# Shaping a nanobody against a four helix bundle protein

A tryptophan in the C-terminal loop marked the binding site on this target, a four helix bundle protein from Niastella vici. A lysine and a phenylalanine lay along the same loop.

Target sequence: MSINTFLDLEVYQLAHKFAMKIFEITHRFPPEEKYSLTDQIRRSSRSIAVNTAEGWGKRLYVGNFKRHLVDGMGSLEESKSWLLFAKDCNYIAIDIYNQLFAEAEVLGSKLRRLYDNWKDFNT

Starting nanobody (VHH): EVQLVESGGGLVQAGESLRLSCAASGSTSGIQQMGWYRQPPGKQREGVAAINVDDIILYAESVKGRFAISKANAKNTVYLQMNSLRPEDTAVYYCKVYHNDNEYWGQGTQVTVSS

Backbone model:
Amino acid sequence: MSINTFLDLEVYQLAHKFAMKIFEITHRFPPEEKYSLTDQIRRSSRSIAVNTAEGWGKRLYVGNFKRHLVDGMGSLEESKSWLLFAKDCNYIAIDIYNQLFAEAEVLGSKLRRLYDNWKDFNT
Amino acid sequence: EVQLVESGGGLVQAGESLRLSCAASGSTSGIQQMGWYRQPPGKQREGVAAINVDDIILYAESVKGRFAISKANAKNTVYLQMNSLRPEDTAVYYCKVYHNDNEYWGQGTQVTVSS
Repeated sequence: MSINTFLDLEVYQLAHKFAMKIFEITHRFPPEEKYSLTDQIRRSSRSIAVNTAEGWGKRLYVGNFKRHLVDGMGSLEESKSWLLFAKDCNYIAIDIYNQLFAEAEVLGSKLRRLYDNWKDFNT
Repeated sequence: EVQLVESGGGLVQAGESLRLSCAASGSTSGIQQMGWYRQPPGKQREGVAAINVDDIILYAESVKGRFAISKANAKNTVYLQMNSLRPEDTAVYYCKVYHNDNEYWGQGTQVTVSS
């Protein structure tokens, strides 16, 4: 299998899928959260994928790619915090929270693996 | 420890092709990236192509479209197919492997492209 674009990256595909699940579950959040929790969790979850794509565009330079991966990891942790608020505010059921949190943990480990295995090519 | 065995270099005419091979042996679990570097006469060693454990491939701009890197995981072997060779591709070509955050180098194989 050949990886030619950021669309071929497993971490991008998982991040995009995660963000889409966040998009779907937030449809039913209360209107008062529209410019608060709903906006923030949609922004942070999408940012995971976007940072992976931006880093891919800079991948020949290990520092640049890794910096974007770190930003993606940060956005992932932010998204997990917003999920906890959504659960504690009773906007999502506990089983949905547990599922999404587990998916976030898998995505995080794969982002970390990509970060750890990305090695110098250009100086 | 990882040991690297390179093969496939030689003398060819401009426009011809060569295929380099590099087989890794020893403690090969934990290979993170395999690739090819070259040192042209009188110049610094430069990256040519690399492939990592996730099959992500990098090429130097000067070889993009002409060279192809691939690997055979079952053999822990990386290949460099070099097509449309030019005199400026003349260099010693080195295999490099990152294994558990350490880099290992082959001894190098000479590629000479005559016009």

All structures were modelled, and every verdict on binding was a prediction drawn from them rather than a measurement. Numbering is sequential along each chain and follows no antibody scheme.

Initially, the binder's CDR2 loop placed I56 and L58 against that tryptophan, target W118, and A50 against target F121. Binder D54 formed a salt bridge with target R113, while CDR1 and CDR3 gathered around target K119. Each trial modified the best design so far, called the parent sequence.

## Trial 1: Q33D+V53H

Q33D+V53H was predicted to be damaging. Binder Q33 in CDR1 had rested on target K119 and hydrogen-bonded to the D120 backbone, while binder V53 met target N117. The shorter aspartate may have lost that bond, but the variant could not be placed reliably.

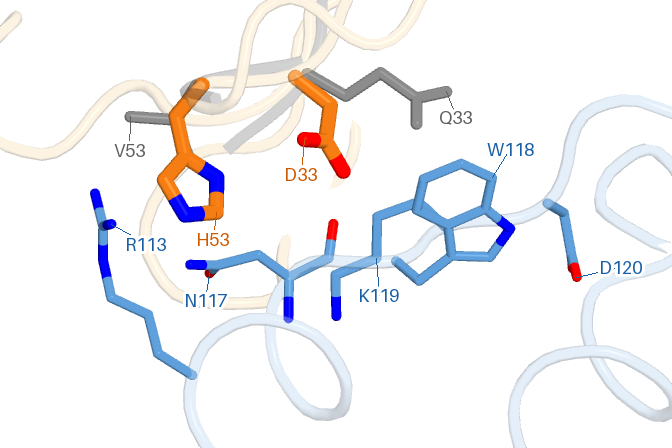
V53H+Q33D laid onto the parent's pose near target N117, K119 and D120, with old side chains gray, new ones orange and target residues blue. These views use one predicted model apiece and draw its polar contacts as dashes; the description keeps to bonds found in a majority of the models.

## Trial 2: D55T+L58F+Y59D+Y98F

The prediction for D55T+L58F+Y59D+Y98F was damaging. Binder L58 had nestled among target R59, L60, W118 and F121, and binder Y98 against target K119; the other replaced residues were peripheral. Phenylalanine may have crowded the leucine's niche, although no dependable pose emerged.

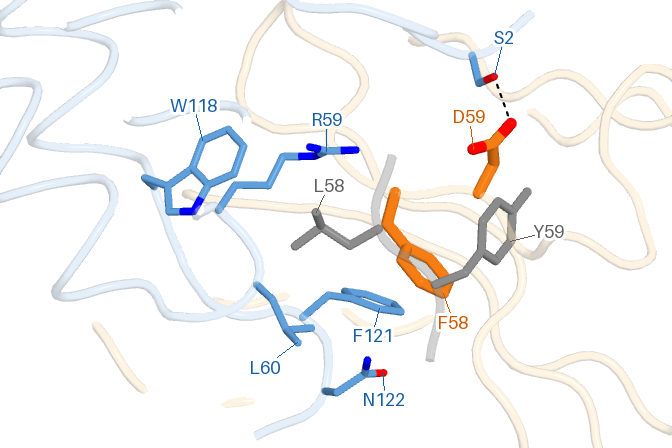
L58F+Y59D beside target R59, L60, W118 and F121.

## Trial 3: A50W+Y98K

Together, A50W+Y98K were predicted to be damaging. The binder's small A50 had lain against target F121, and its Y98 against target K119. The new arrangement was uncertain, so crowding by tryptophan was only one possible cause.

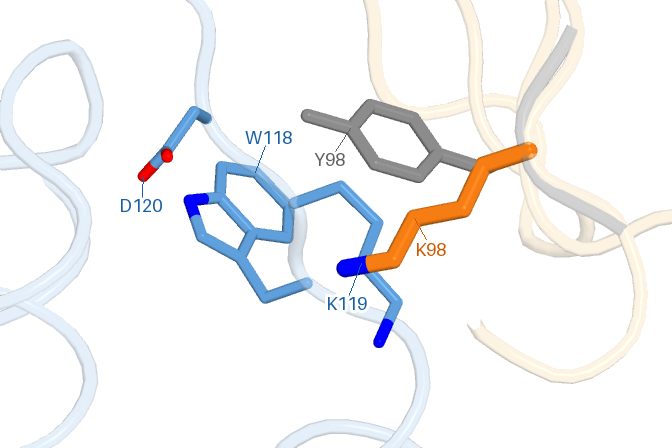
Y98K laid onto the parent's pose near target W118, K119 and D120.

## Trial 4: D54Y+D55Y+L58H+K96E

D54Y+D55Y+L58H+K96E came out as damaging in the prediction. The binder lost the acid paired with target R113 and put a more polar histidine where leucine had met target W118 and F121. Either could have hurt, but no trustworthy pose was available to separate them.

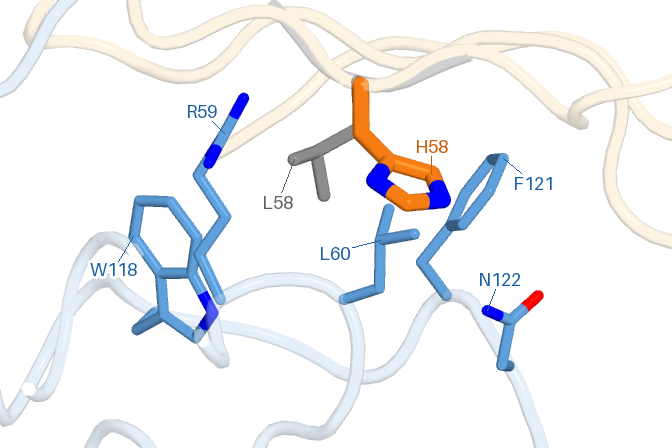
L58H overlaid on the parent's pose among target R59, L60, W118 and F121.

## Trial 5: I57T+Y59L

I57T+Y59L was predicted to be tolerated, ranking about level with the parent sequence, and was not kept. Binder I57 had lacked steady contact, and threonine only grazed target S2, I3 and R59. Binder position 59 brushed target L60 and F121 before and after. Such light contacts suited a neutral result.

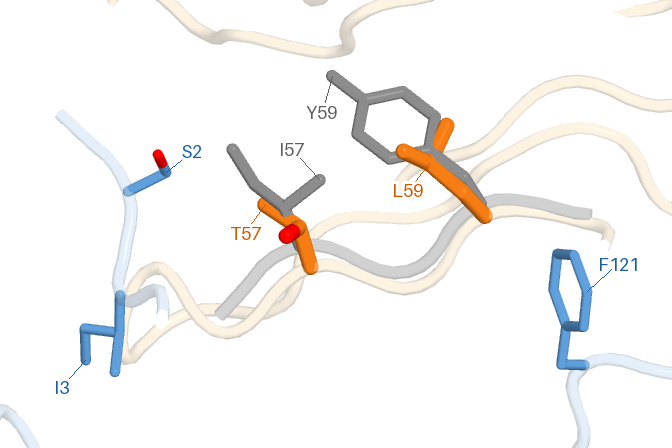
I57T+Y59L near target S2, I3 and F121.

## Trial 6: D54R+D101W

The replacements D54R+D101W were predicted to be damaging. Binder D54 and D101 had formed salt bridges with target R113 and K119, respectively. The new contacts were unresolved, but removing both acids and setting an arginine opposite an arginine plausibly spoiled the charge pairing.

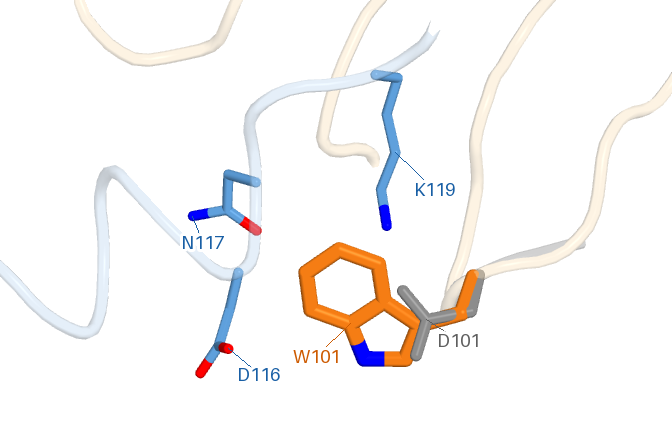
D101W laid onto the parent's pose beside target D116, N117 and K119.

## Trial 7: Q33R+L58I+Y59I+Y98E

For Q33R+L58I+Y59I+Y98E, the predicted effect was damaging. Binder Q33 and Y98 had both leaned on target K119, and binder L58 on target W118 and F121. Isoleucine branches nearer the backbone than leucine and might have fitted poorly, though without a reliable pose the cause stayed open.

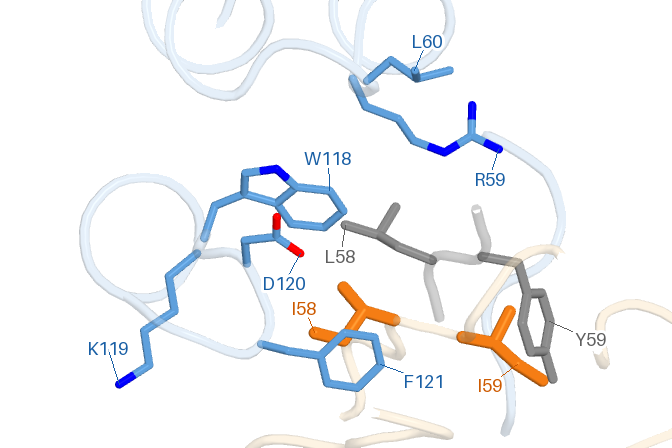
L58I+Y59I near target R59, L60, W118 and F121.

## Trial 8: I56L+Y59L

I56L+Y59L was predicted to be tolerated, with no clear change, so the parent sequence stood. Leucine at binder position 56 met the same target residues as isoleucine: I3, L9, W56 and W118. Binder position 59 stayed marginal, while framework Y37 gained packing against target F121. The hydrophobic pocket apparently accepted either isomer.

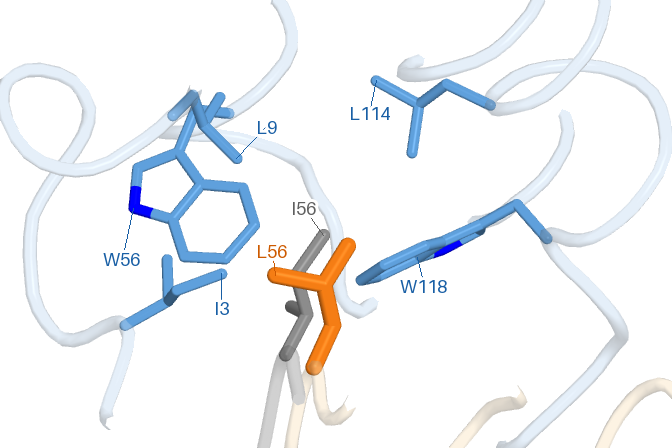
I56L among target I3, L9, W56, L114 and W118.

## Trial 9: V53I+D54Y+D55Q+Y98K

V53I+D54Y+D55Q+Y98K was predicted to be damaging. Binder V53, D54 and Y98 had engaged target N117, R113 and K119, respectively. The variant found no convincing placement; losing the charge opposite target R113 was a plausible contributor.

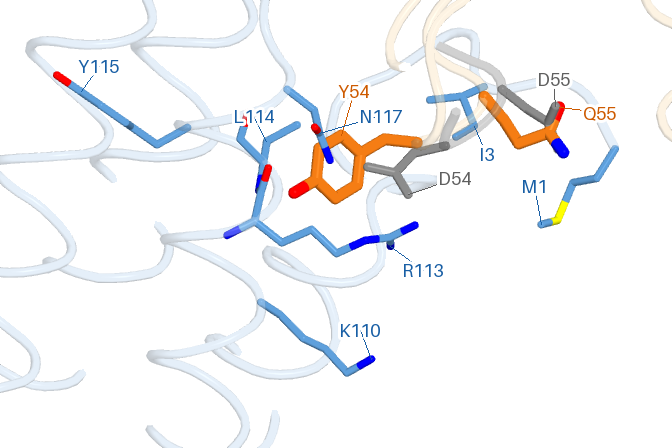
D54Y+D55Q overlaid on the parent's pose near target M1, I3, R113 and N117.

## Trial 10: D54Y+Y98A

With D54Y+Y98A, the prediction was damaging. Neutral tyrosine could not reproduce binder D54's salt bridge to target R113, and alanine lacked the ring that had covered target K119. Both explanations rested on chemistry, since the new pose was uncertain.

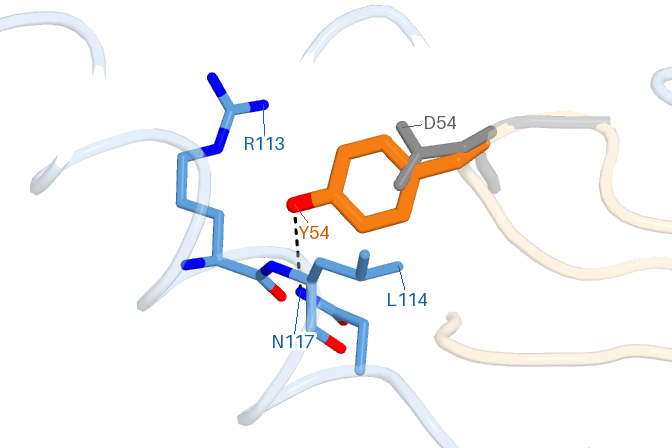
D54Y beside target R113, L114 and N117.

## Trial 11: G30N+D55G+H99R+E103P

G30N+D55G+H99R+E103P was predicted to be advantageous and became the parent sequence. Binder positions 30, 99 and 103 had no steady target contact before or after. Binder position 55 went from skimming target M1 and I3 to skimming S2 and I3, and binder Y37 gained packing on target F121. Glycine may have relaxed CDR2, but the contacts did not really explain the gain.

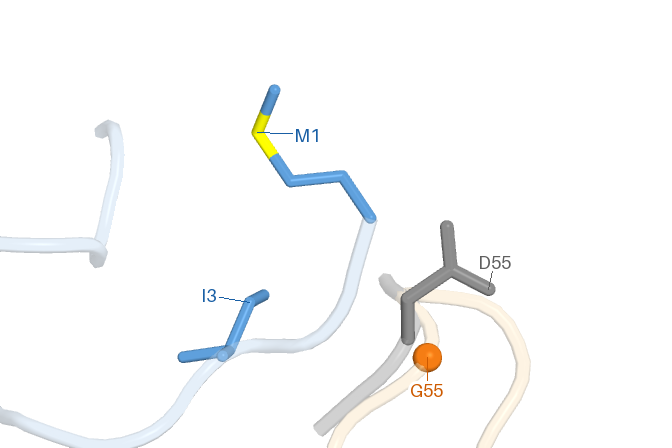
D55G near target M1 and I3.

## Trial 12: A50S+V53I+Y98G+D101Y

A50S+V53I+Y98G+D101Y was predicted to be severely damaging. The binder's CDR3 gave up both the ring and the acid that had held target K119, while its alanine against target F121 became polar. No reliable pose remained to show which change mattered most.

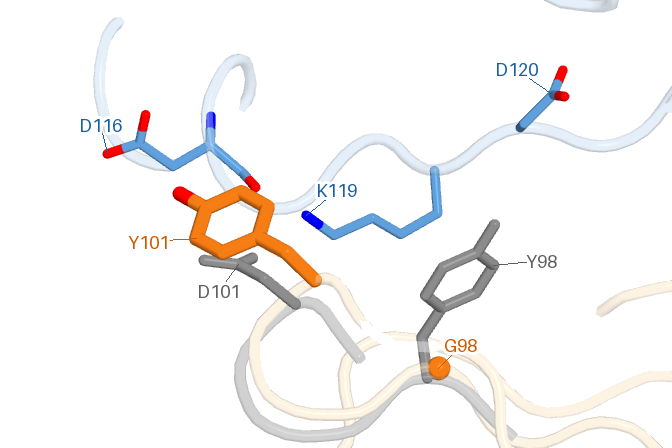
D101Y+Y98G laid onto the parent's pose near target D116, K119 and D120.

## Trial 13: I57T+Y98K

The pair I57T+Y98K was predicted to be strongly advantageous and was carried forward. Where isoleucine had made no steady contact, binder T57 packed against target S2 and hydrogen-bonded to N4 and the I3 backbone. Its own backbone bonded to target R59 and the I3 backbone. Binder G55 and I51 also engaged this N-terminal stretch.

Binder K98 kept packing against target K119, despite their like charges, and reached the backbone of target T123. Binder Q33 shifted its hydrogen bond from the target's D120 backbone to that of K119, and binder Q32 lost its bond to target N117.

Threonine's hydroxyl suits an exposed backbone, yet neither replacement earned sole credit. I57T had appeared in a neutral trial and Y98K in damaging ones, so context, perhaps including binder G55, seemed important.

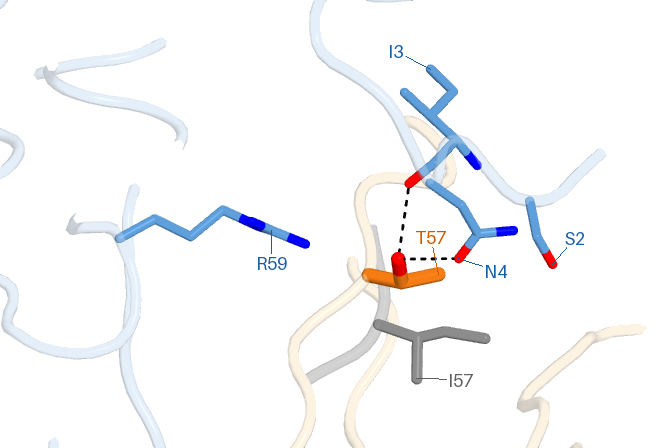
I57T beside target S2, I3, N4 and R59.

## Trial 14: D54E+I56M

D54E+I56M was predicted to be advantageous, and both replacements joined the parent sequence. Binder E54 preserved the salt bridge to target R113. Binder M56 retained target L9, W56 and W118 while trading I3 for the helical L114, and binder L58 gained packing on target W118. Longer, flexible side chains may have reached the helix more comfortably without changing the basic chemistry.

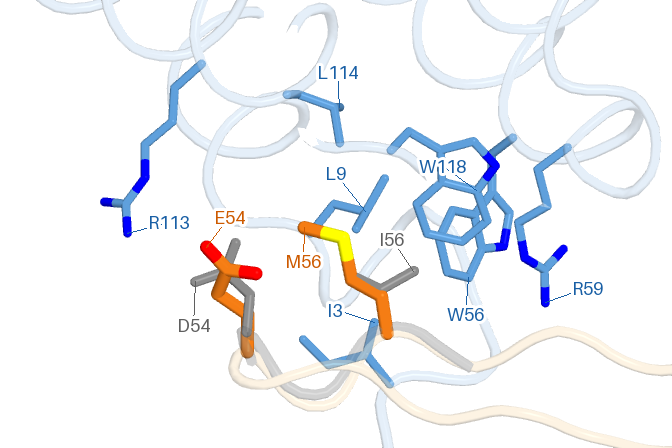
I56M+D54E among target L9, W56, R113, L114 and W118.

## Trial 15: T57V+L58F

For T57V+L58F, the prediction was severely damaging. Valine resembles threonine in shape but lacks the hydroxyl that binder T57 had offered target I3 and N4. Phenylalanine added bulk where binder L58 had met target W118 and F121. Either might explain the result, as the variant's placement was unresolved.

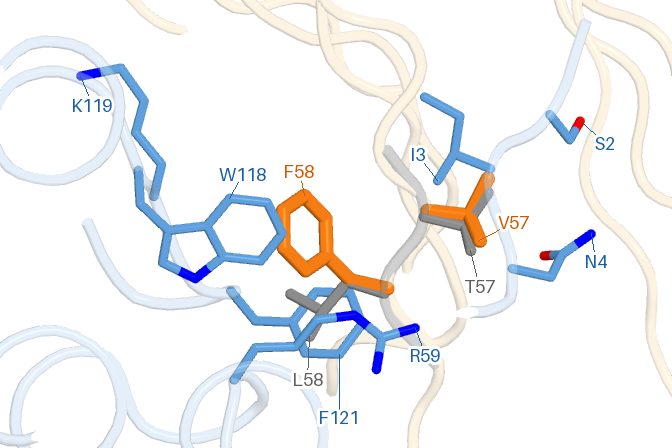
L58F+T57V overlaid on the parent's pose near target I3, N4, W118 and F121.

## Trial 16: A50K+D101N

A50K+D101N was predicted to be strongly damaging. A long, charged side chain replaced the binder's methyl group against target F121, and a neutral amide replaced the acid paired with target K119. Crowding and a lost salt bridge were reasonable guesses in the absence of a dependable pose.

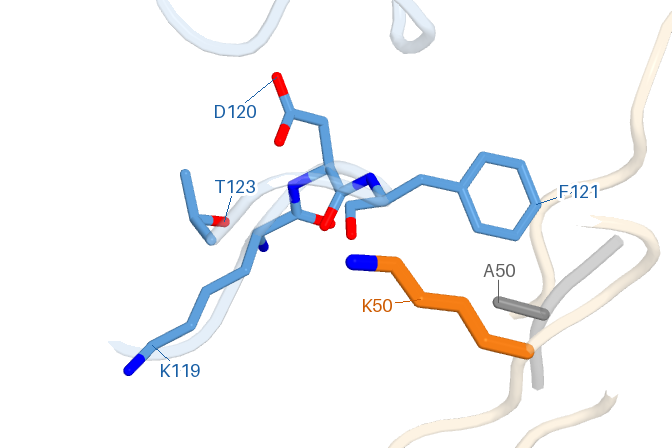
A50K near target K119, D120, F121 and T123.

## Trial 17: L58P+Y59F

The predicted effect of L58P+Y59F was severely damaging. By now binder Y59 hydrogen-bonded to target N4, and phenylalanine lacks its hydroxyl. Proline removed much of the binder's leucine surface facing target W118 and F121 and may have distorted CDR2. The new contacts could not be established.

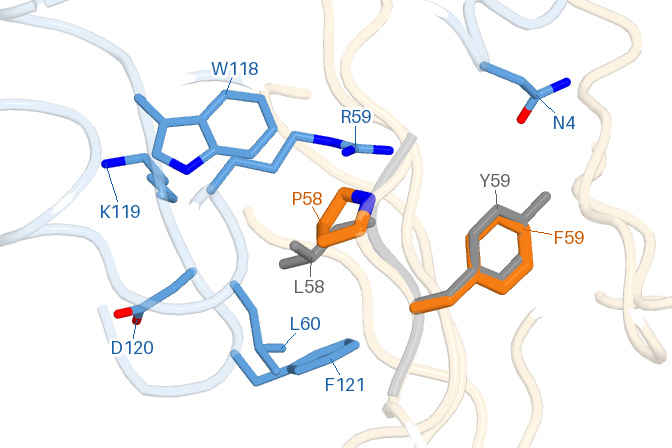
L58P+Y59F laid onto the parent's pose near target N4, R59, W118 and F121.

## Trial 18: M56I+T57I+K98Y+N100G

M56I+T57I+K98Y+N100G was predicted to be strongly damaging. Binder I56 exchanged target L114 for I3, and binder I57 merely brushed target S2 and I3, losing threonine's hydrogen bonds. Binder Y98 still lay on target K119 but lacked the bond to T123, while binder G100 only grazed K119. This partial reversal suggested that the lost polar contacts mattered, without isolating any.

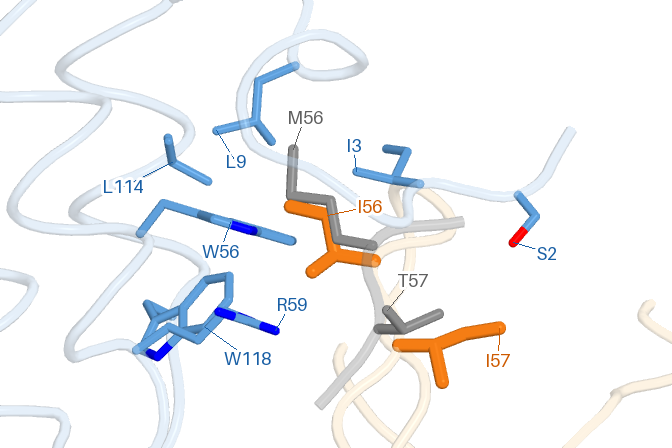
M56I+T57I among target S2, I3, W56, L114 and W118.

## Trial 19: L58V+Y59P

L58V+Y59P was predicted to be severely damaging. Binder V58 kept target R59, L60, W118 and F121 but lost D120, and binder P59 lacked tyrosine's bond to target N4. Binder K96 took over from K98 in bonding to target T123. New packing by binder N52 and M56 apparently failed to compensate.

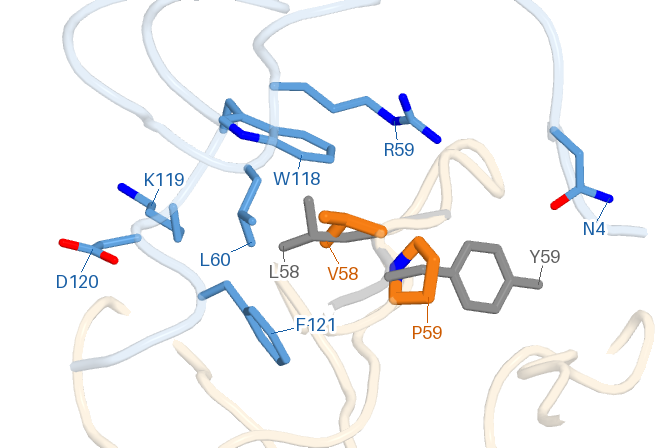
L58V+Y59P near target N4, R59, L60, W118 and F121.

## The resulting design

The best design came from trial 14 and was predicted to bind far better than the start. It carried G30N+D54E+D55G+I56M+I57T+Y98K+H99R+E103P.

Final sequence: EVQLVESGGGLVQAGESLRLSCAASGSTSNIQQMGWYRQPPGKQREGVAAINVEGMTLYAESVKGRFAISKANAKNTVYLQMNSLRPEDTAVYYCKVKRNDNPYWGQGTQVTVSS

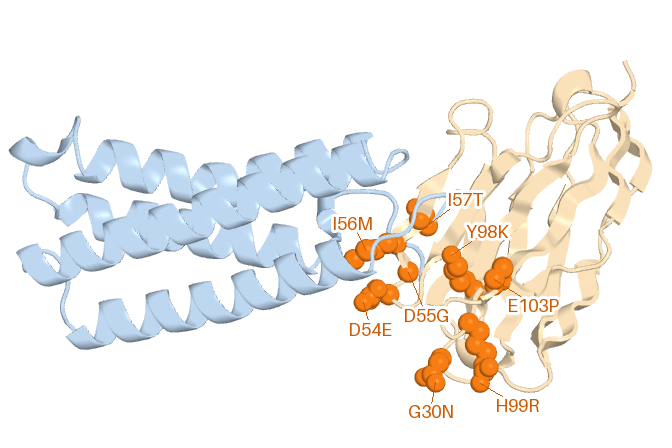
The whole final complex, with the target pale blue, the binder pale orange and side chains that differ from the start as orange spheres.

## What this target wanted from a binder

CDR2 carried most of the confidently modelled final interface. The predictions favored a flexible hydrophobic residue at binder position 56 against target W56, L114 and W118, leucine at binder 58, and a small alanine at binder 50 against target F121, which the binder's framework Y37 also contacted. Along the target's N-terminus they favored hydrogen bonding through binder G55, T57 and Y59.

They also favored acids at binder positions 54 and 101, facing target R113 and K119. Binder Q32, Q33 and K98 completed the grip on the C-terminal loop, where a long lysine could reach the backbone despite a nearby positive charge.

The combinations to avoid were those that removed either acid, enlarged binder A50, replaced binder L58 or took away the established T57 hydroxyl. All were predicted to be damaging, although each involved several replacements, so the preference at any single position remained an inference.